# Shaping a nanobody interface on a nuclear transport factor 2 family protein

The starting design is a nanobody (VHH) that lies across a helix and several strands of its target, a nuclear transport factor 2 family protein from Gammaproteobacteria.

Target sequence, possibly a single domain: MQEKIPQQLALLYAKYVDDKEFDKMGAIMVDDVKMGSHGFGSNTLEEFKEQLKFLDTFSATMHLIGNQLGEWDGDNYSGETYCVASHIYEKDGVPHKMEMGIRYTDSISAVGDTYKYTERYLNVVWEQDLPLTMG

Starting nanobody: EVQLVESGGGLVQAGGSLRLSCAASGSTVSDNWVGWYRQAPGKQRVVVASIFKNDKPIYSNSVKGRFTISRDNAKNTVYLQMNSLKPEDTAVYYCWLMERMTNQYWGQGTQVTVSS

Co-folded model of the target and the binder:
Amino acid sequence: MQEKIPQQLALLYAKYVDDKEFDKMGAIMVDDVKMGSHGFGSNTLEEFKEQLKFLDTFSATMHLIGNQLGEWDGDNYSGETYCVASHIYEKDGVPHKMEMGIRYTDSISAVGDTYKYTERYLNVVWEQDLPLTMG
Amino acid sequence: EVQLVESGGGLVQAGGSLRLSCAASGSTVSDNWVGWYRQAPGKQRVVVASIFKNDKPIYSNSVKGRFTISRDNAKNTVYLQMNSLKPEDTAVYYCWLMERMTNQYWGQGTQVTVSS
Repeated sequence: MQEKIPQQLALLYAKYVDDKEFDKMGAIMVDDVKMGSHGFGSNTLEEFKEQLKFLDTFSATMHLIGNQLGEWDGDNYSGETYCVASHIYEKDGVPHKMEMGIRYTDSISAVGDTYKYTERYLNVVWEQDLPLTMG
Repeated sequence: EVQLVESGGGLVQAGGSLRLSCAASGSTVSDNWVGWYRQAPGKQRVVVASIFKNDKPIYSNSVKGRFTISRDNAKNTVYLQMNSLKPEDTAVYYCWLMERMTNQYWGQGTQVTVSS
């Protein structure tokens, strides 16, 4: 059960972001979750949900979750999750894909009878923004 | 080092106008997500307006039709034109820039106070 939690939370995060179901983030994140990159980001779930509104710029996104490694110390998890995140938008009538290779640094803790993110930091490995060819 | 410097805040009567400016250095406003947030007393910082490199602004519902975000890429500057101001627009306004969808930078903030 515990060994499956980090993957399940990462998959739910990807689904909630891609489906723009931001109100469901409270099921996988604590109220004081720390999100974002080094030194800046959001310090609460409500701040994070407010920042997610920028995703309204994109007509579609897809977060493909991959490699994951980490360790439990009691009820606290620390690990890393790989993700390729694609964002589709239009510029001057031309569709574009902005794509990021990401290594999330994840912290998860027990909260009552469940587990939730306490921190998630996004480390961008690469990014690419190219026109899409529509078939 | 990315730095954002806001100006243009102040005290204005309801129905009035203000124009905020944000000069950026260390990053470019043309290549990144830029915008304005505001924080009213006792509230969380919330988005007001943002613009991505496709030049299509997004506005919060509370400011649509009254506020206009723009940028001058040659001056590396972001603007917020605020018209028909209401007392509920009173807040500290922060310039915001995001690189790579994750690295956020904030200005120091500029106070806007709208009196009735």

Numbering runs sequentially along each chain and follows no antibody scheme. All structures and outcomes here come from computation, not measurement.

The nanobody's Trp33, in CDR1, rests on target Phe54, Thr57 and Phe58. In CDR2, Phe52 and Asn54 meet target Tyr89, while Lys53 forms a salt bridge with target Asp129. CDR3 runs over strands bearing target Ser37, Met100 and Val124. Each mutation below is in the nanobody, and each candidate is built from and compared with the running best, initially this design.

## CDR3 and CDR2 against the strands

The first candidate carries M101W in CDR3, and the predicted effect is negative. Methionine lay against target Phe54, Met98 and Met100. Tryptophan keeps the two methionines and reaches target Val124 and Glu127 but leaves Phe54. The pose shifts, costing nanobody Thr102 its contact with target Leu122 and Asn103 its hydrogen bond to target Ser37. The larger ring seems to fit at its neighbors' expense.

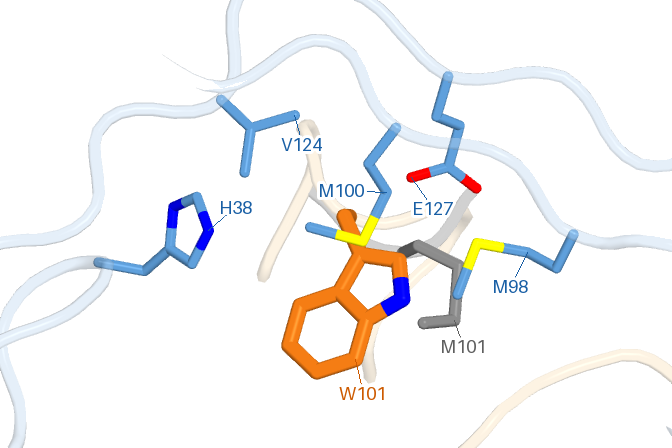
M101W near target Met98, Met100, Val124 and Glu127, with the old binder laid onto the new pose; the old side chain is gray, the new one orange and target residues blue. Each close-up shows one of several predicted models, with close polar atoms joined by dashes; the text goes by what most predictions agree on, which may be fewer bonds.

N54L, in CDR2, has a strongly negative predicted effect. Asparagine sat against target Tyr89 and Lys91 and hydrogen-bonded to the backbone of Glu90. Leucine is similar in size but its side chain cannot make that bond, which may be why the complex cannot be modelled reliably.

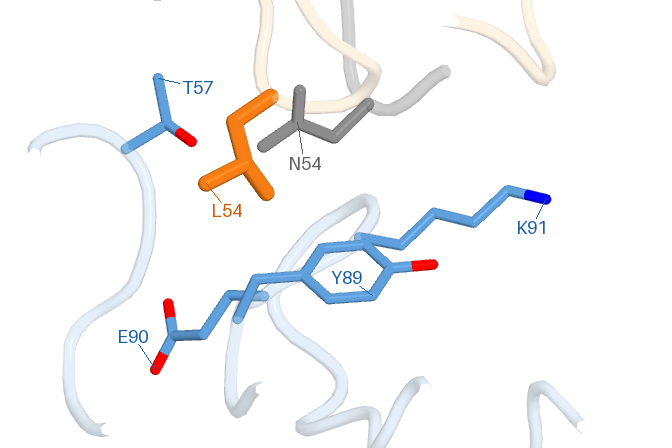
N54L beside target Tyr89, Glu90 and Lys91.

For N103R in CDR3, the predicted effect is negative. Asparagine's hydrogen bond to target Ser37 gives way to an arginine that only grazes target Phe40. The framework valines also lose their packing against target Glu50, suggesting that the long, charged side chain disturbs the wider fit.

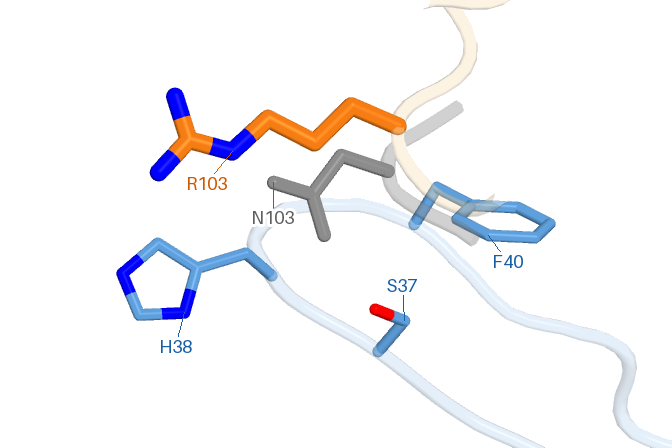
N103R with target Ser37, His38 and Phe40.

F52A in CDR2 is also predicted to be negative. The phenyl ring spanned target Thr57, Phe58 and Tyr89. Alanine leaves the pose uncertain, plausibly because a methyl group cannot cover this largely aromatic patch.

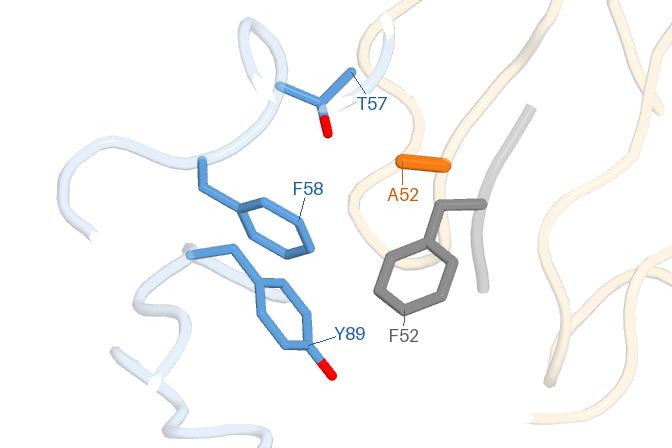
F52A facing target Thr57, Phe58 and Tyr89.

Pairing N54Y with Q104Y in CDR3 gives a large negative predicted effect. The amides they replace hydrogen-bonded to the target's Glu90 backbone and Gln51, respectively. No dependable pose emerges, and the two tyrosines cannot be judged separately.

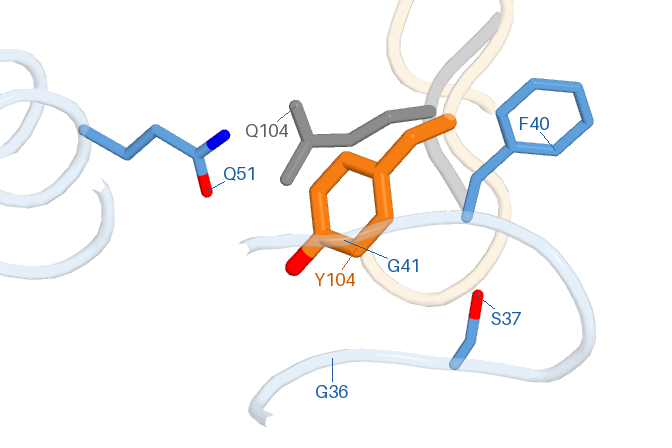
Q104Y near target Phe40, Gly41 and Gln51, with the variant laid onto the earlier design's pose.

With F52I, the prediction is negative. Isoleucine is hydrophobic but offers no flat face to target Phe58 and Tyr89, and the binder's placement becomes uncertain. Hydrophobicity alone appears insufficient.

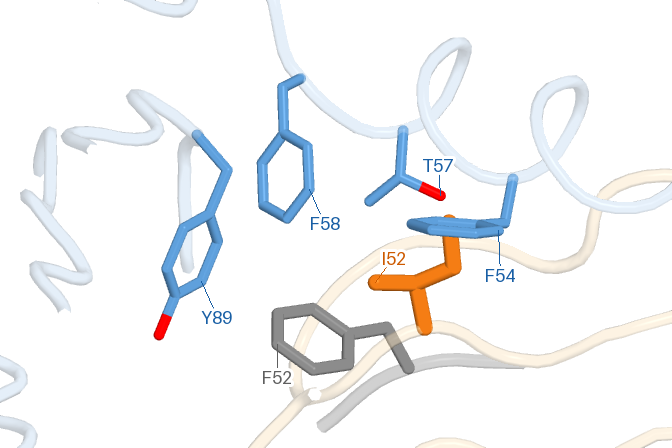
F52I near target Thr57, Phe58 and Tyr89, with the variant laid onto the earlier design's pose.

F52M, N54H and N103V together have a negative predicted effect. They replace the ring beside target Phe58 and the asparagines bonded to target Glu90 and Ser37. The model is too uncertain to show new contacts or apportion the loss.

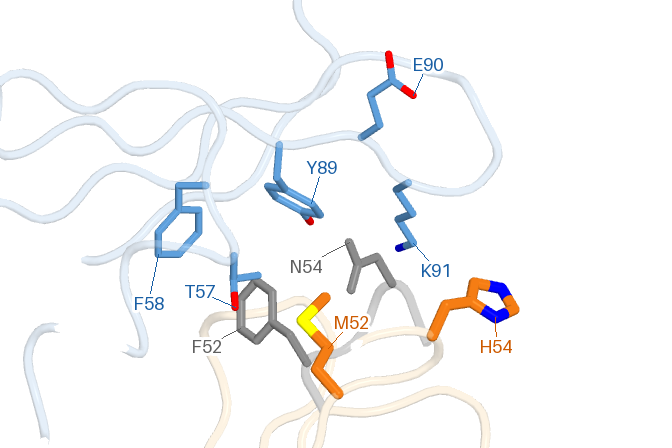
F52M and N54H with target Phe58, Tyr89, Glu90 and Lys91.

The next candidate combines R100S and M101W in CDR3, and the predicted effect is positive. Arginine lay against target Val124; serine instead hydrogen-bonds to target Glu127. In a shifted pose, Trp101 settles among target Phe40, Met100, Leu122 and Val124, hydrogen-bonds to Ser37, and bonds to Glu127 through its backbone. Indole suits such a site, offering a broad nonpolar face and a hydrogen-bond donor.

Since M101W alone was negative, the smaller neighbor probably lets the ring seat differently, although R100S is not tested by itself. This pair enters the running best.

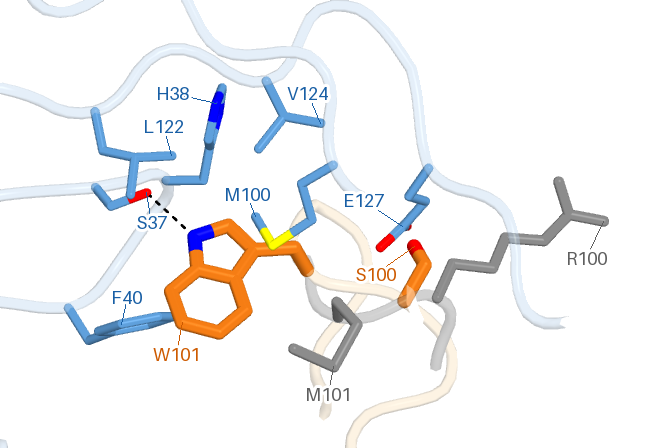
R100S and M101W among target Ser37, Phe40, Met100, Val124 and Glu127, with the old binder laid onto the new pose.

## Around CDR2 and the aromatic patch

P57A in CDR2 yields a positive predicted effect and is carried forward. Neither residue holds a consistent contact with the target. Nanobody Asn54 gains the hydrogen bond to the target's Glu90 backbone, also seen in the starting design, while Trp101 loses packing against target Ser37 and Leu122. Removing proline's constraint may let the loop adjust, but the contacts do not settle the cause.

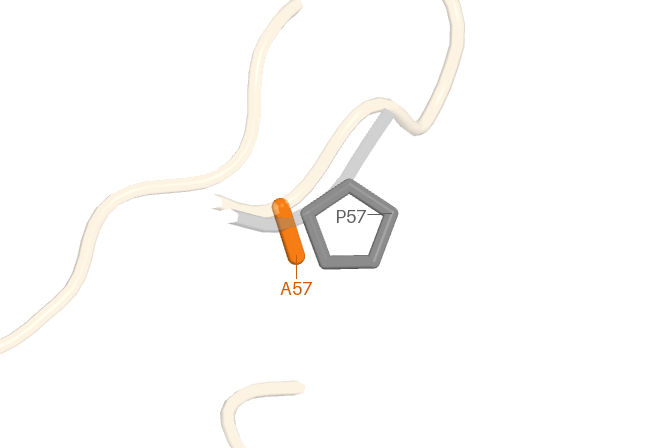
P57A, with no target residue close enough to draw.

The predicted effect of F52Y is neutral, and the running best is unchanged. Tyrosine meets target Thr57, Phe58 and Tyr89 just as phenylalanine does, and nanobody Trp101 regains packing against target Ser37. The ring appears to matter more than the hydroxyl.

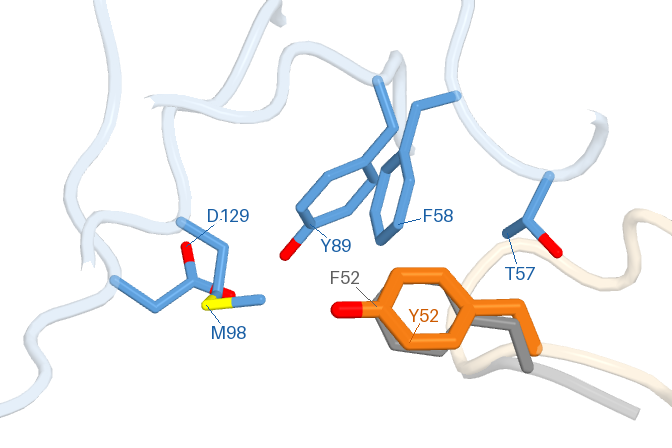
F52Y against target Thr57, Phe58 and Tyr89.

For W33R in CDR1 with N54F, the prediction is strongly negative. The pair removes the indole covering target Phe54, Thr57 and Phe58 and the amide bonded to target Glu90. Either change could explain why no trustworthy pose is found.

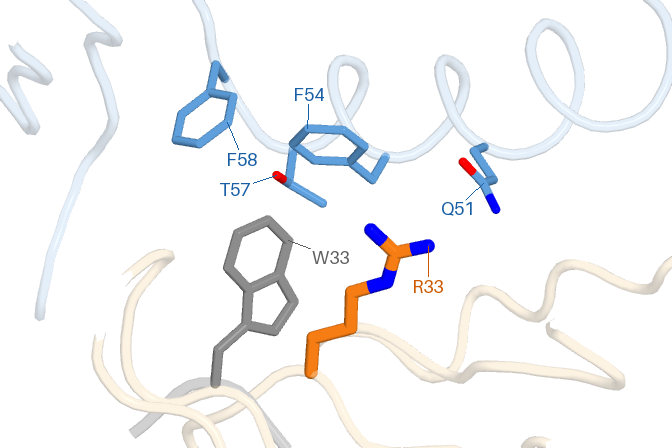
W33R beside target Phe54, Thr57 and Phe58.

S30N in CDR1, combined with S50T and F52K in CDR2, has a large negative predicted effect. Nanobody Ser30 only brushed target Lys91, and its replacement makes no lasting contact. Thr50 merely skims target Phe54, where serine had packed, and Lys52 leaves the aromatic patch. The binder shifts toward framework hydrogen bonds, and its Lys53 loses target Lys91 and Asp129. Trading a ring for a charge is a plausible cause, though not an isolated one.

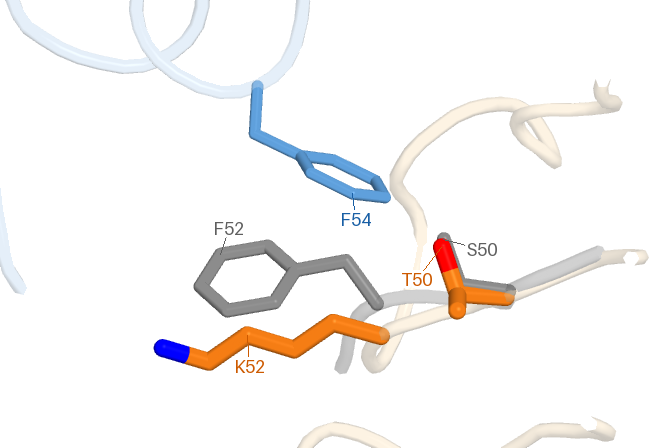
F52K and S50T near target Phe54, with the old binder laid onto the new pose.

N54D proves strongly negative in the prediction. Aspartate keeps none of asparagine's contacts with target Tyr89, Glu90 and Lys91, and nanobody Lys53 loses its backbone bond to Lys91. Aspartate has nearly the same shape but lacks the amide donor, so, as with leucine, the missing bond to the Glu90 backbone is a likely explanation.

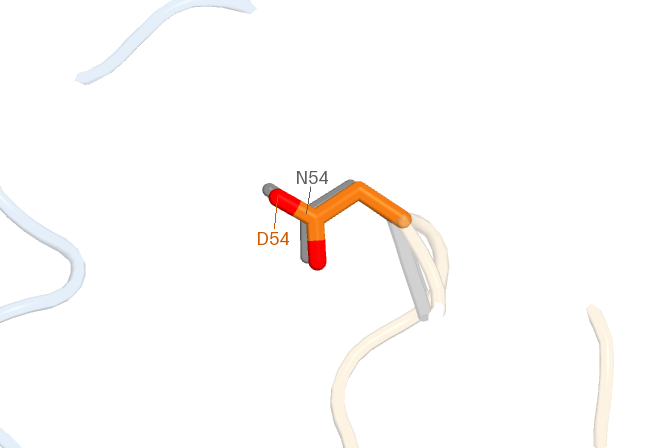
N54D, with the old binder laid onto the new pose and no target residue close enough to draw.

## The CDR3 site and the helix face

Together, W101L and T102S in CDR3 produce a sharply negative predicted effect. Leucine retains target Met100, Val124 and the backbone bond to Glu127, but gives up His38, Phe40 and the Ser37 hydrogen bond. Serine loses threonine's packing against target His38 and Val124, although its backbone bonds to Glu127. The smaller pair seems to underfill the site.

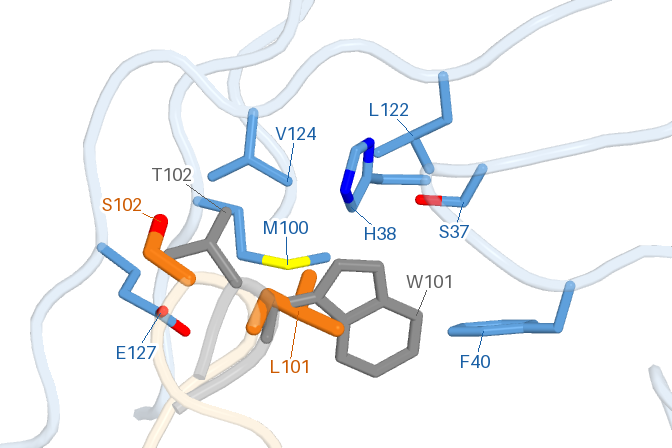
W101L and T102S with target Ser37, His38, Phe40, Met100 and Val124.

Q104H makes essentially no predicted difference and is not kept at this point. Histidine preserves glutamine's contact with target Phe40 but not its hydrogen bond to the His38 backbone, suggesting that this bond is dispensable.

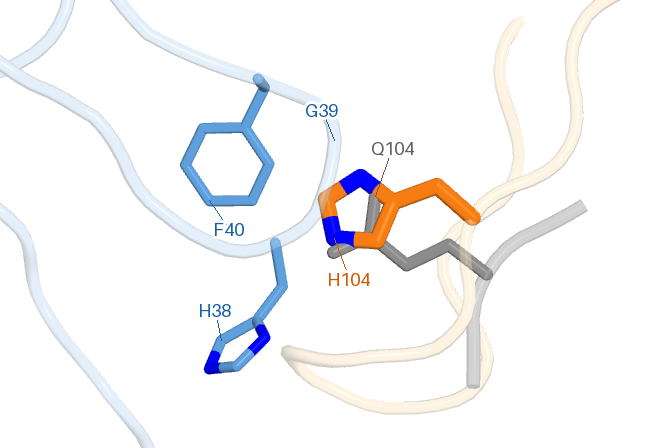
Q104H beside target His38, Gly39 and Phe40.

When F52Y, I58V in CDR2 and Q104H are combined, the predicted effect is positive, and all three join the running best. Tyr52 holds the aromatic patch, and His104 stays against target Phe40. Valine keeps isoleucine's contacts with target Phe54, Asp56 and Thr57 while releasing Lys53. Elsewhere, nanobody Trp101 recovers target Leu122, although some packing against target Phe54 and Phe40 is lost. The other two mutations were neutral singly, so the gain could come from I58V or from the combination.

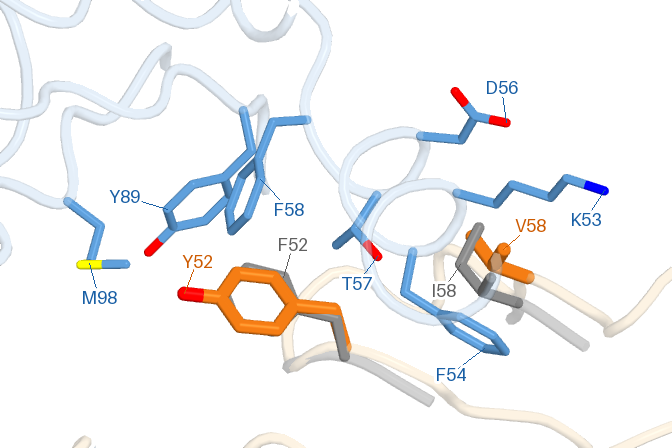
I58V and F52Y against target Phe54, Asp56, Thr57, Phe58 and Tyr89.

V58N has a negative predicted effect. Asparagine still touches target Phe54 and hydrogen-bonds to Thr57, but loses valine's packing against Asp56 and Thr57. Nanobody Trp33 also leaves that threonine. On this helix, nonpolar fit appears to be worth more than the new bond.

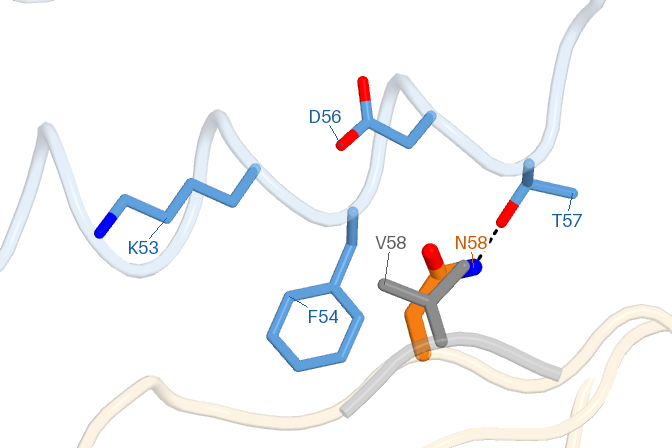
V58N beside target Phe54, Asp56 and Thr57.

With Y59W in CDR2 and S100R in CDR3, the predicted effect is strongly negative. Tyrosine's slight contact with target Phe54 disappears, and arginine, like serine in the running best, only brushes target Glu127. Nanobody Trp101 loses target Phe40 and Leu122. This fits the idea that arginine hinders the neighboring ring, though Y59W may contribute.

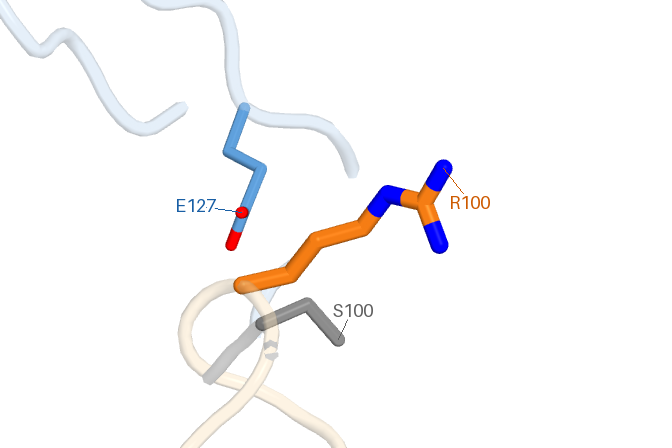
S100R near target Glu127.

## What the target favors

The best design overall carries F52Y, P57A, I58V, R100S, M101W and Q104H. Its predicted effect relative to the start is strongly positive, and its interface is modelled with confidence.

Final nanobody: EVQLVESGGGLVQAGGSLRLSCAASGSTVSDNWVGWYRQAPGKQRVVVASIYKNDKAVYSNSVKGRFTISRDNAKNTVYLQMNSLKPEDTAVYYCWLMESWTNHYWGQGTQVTVSS

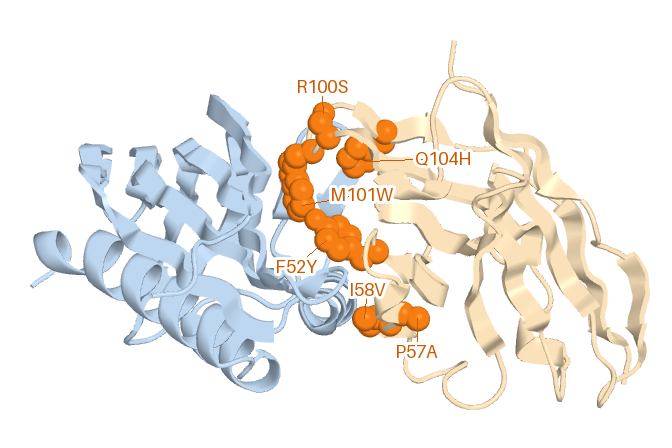
The final complex, with the target pale blue, the binder pale orange and side chains that differ from the start as orange spheres.

In CDR2, the predictions favor phenylalanine or tyrosine at position 52, spanning target Thr57, Phe58 and Tyr89 with CDR1's Trp33 alongside. They favor asparagine at 54, bonded to the target's Glu90 backbone, next to the nanobody Lys53 that pairs with target Asp129. Alanine is preferred to proline at 57, and a compact nonpolar side chain at 58 suits the target helix.

In CDR3, they favor tryptophan at 101 together with a small residue such as serine at 100, placing the indole among target Ser37, Phe40, Met100, Leu122 and Val124. Thr102 adds neighboring packing, and position 104 accepts glutamine or histidine.

The predictions argue against losing the ring at nanobody position 52, replacing Asn54, putting asparagine at 58, shrinking the pair at 101 and 102, or keeping arginine at 100 beside Trp101. Arginine at 103 is also disfavored in the starting pose.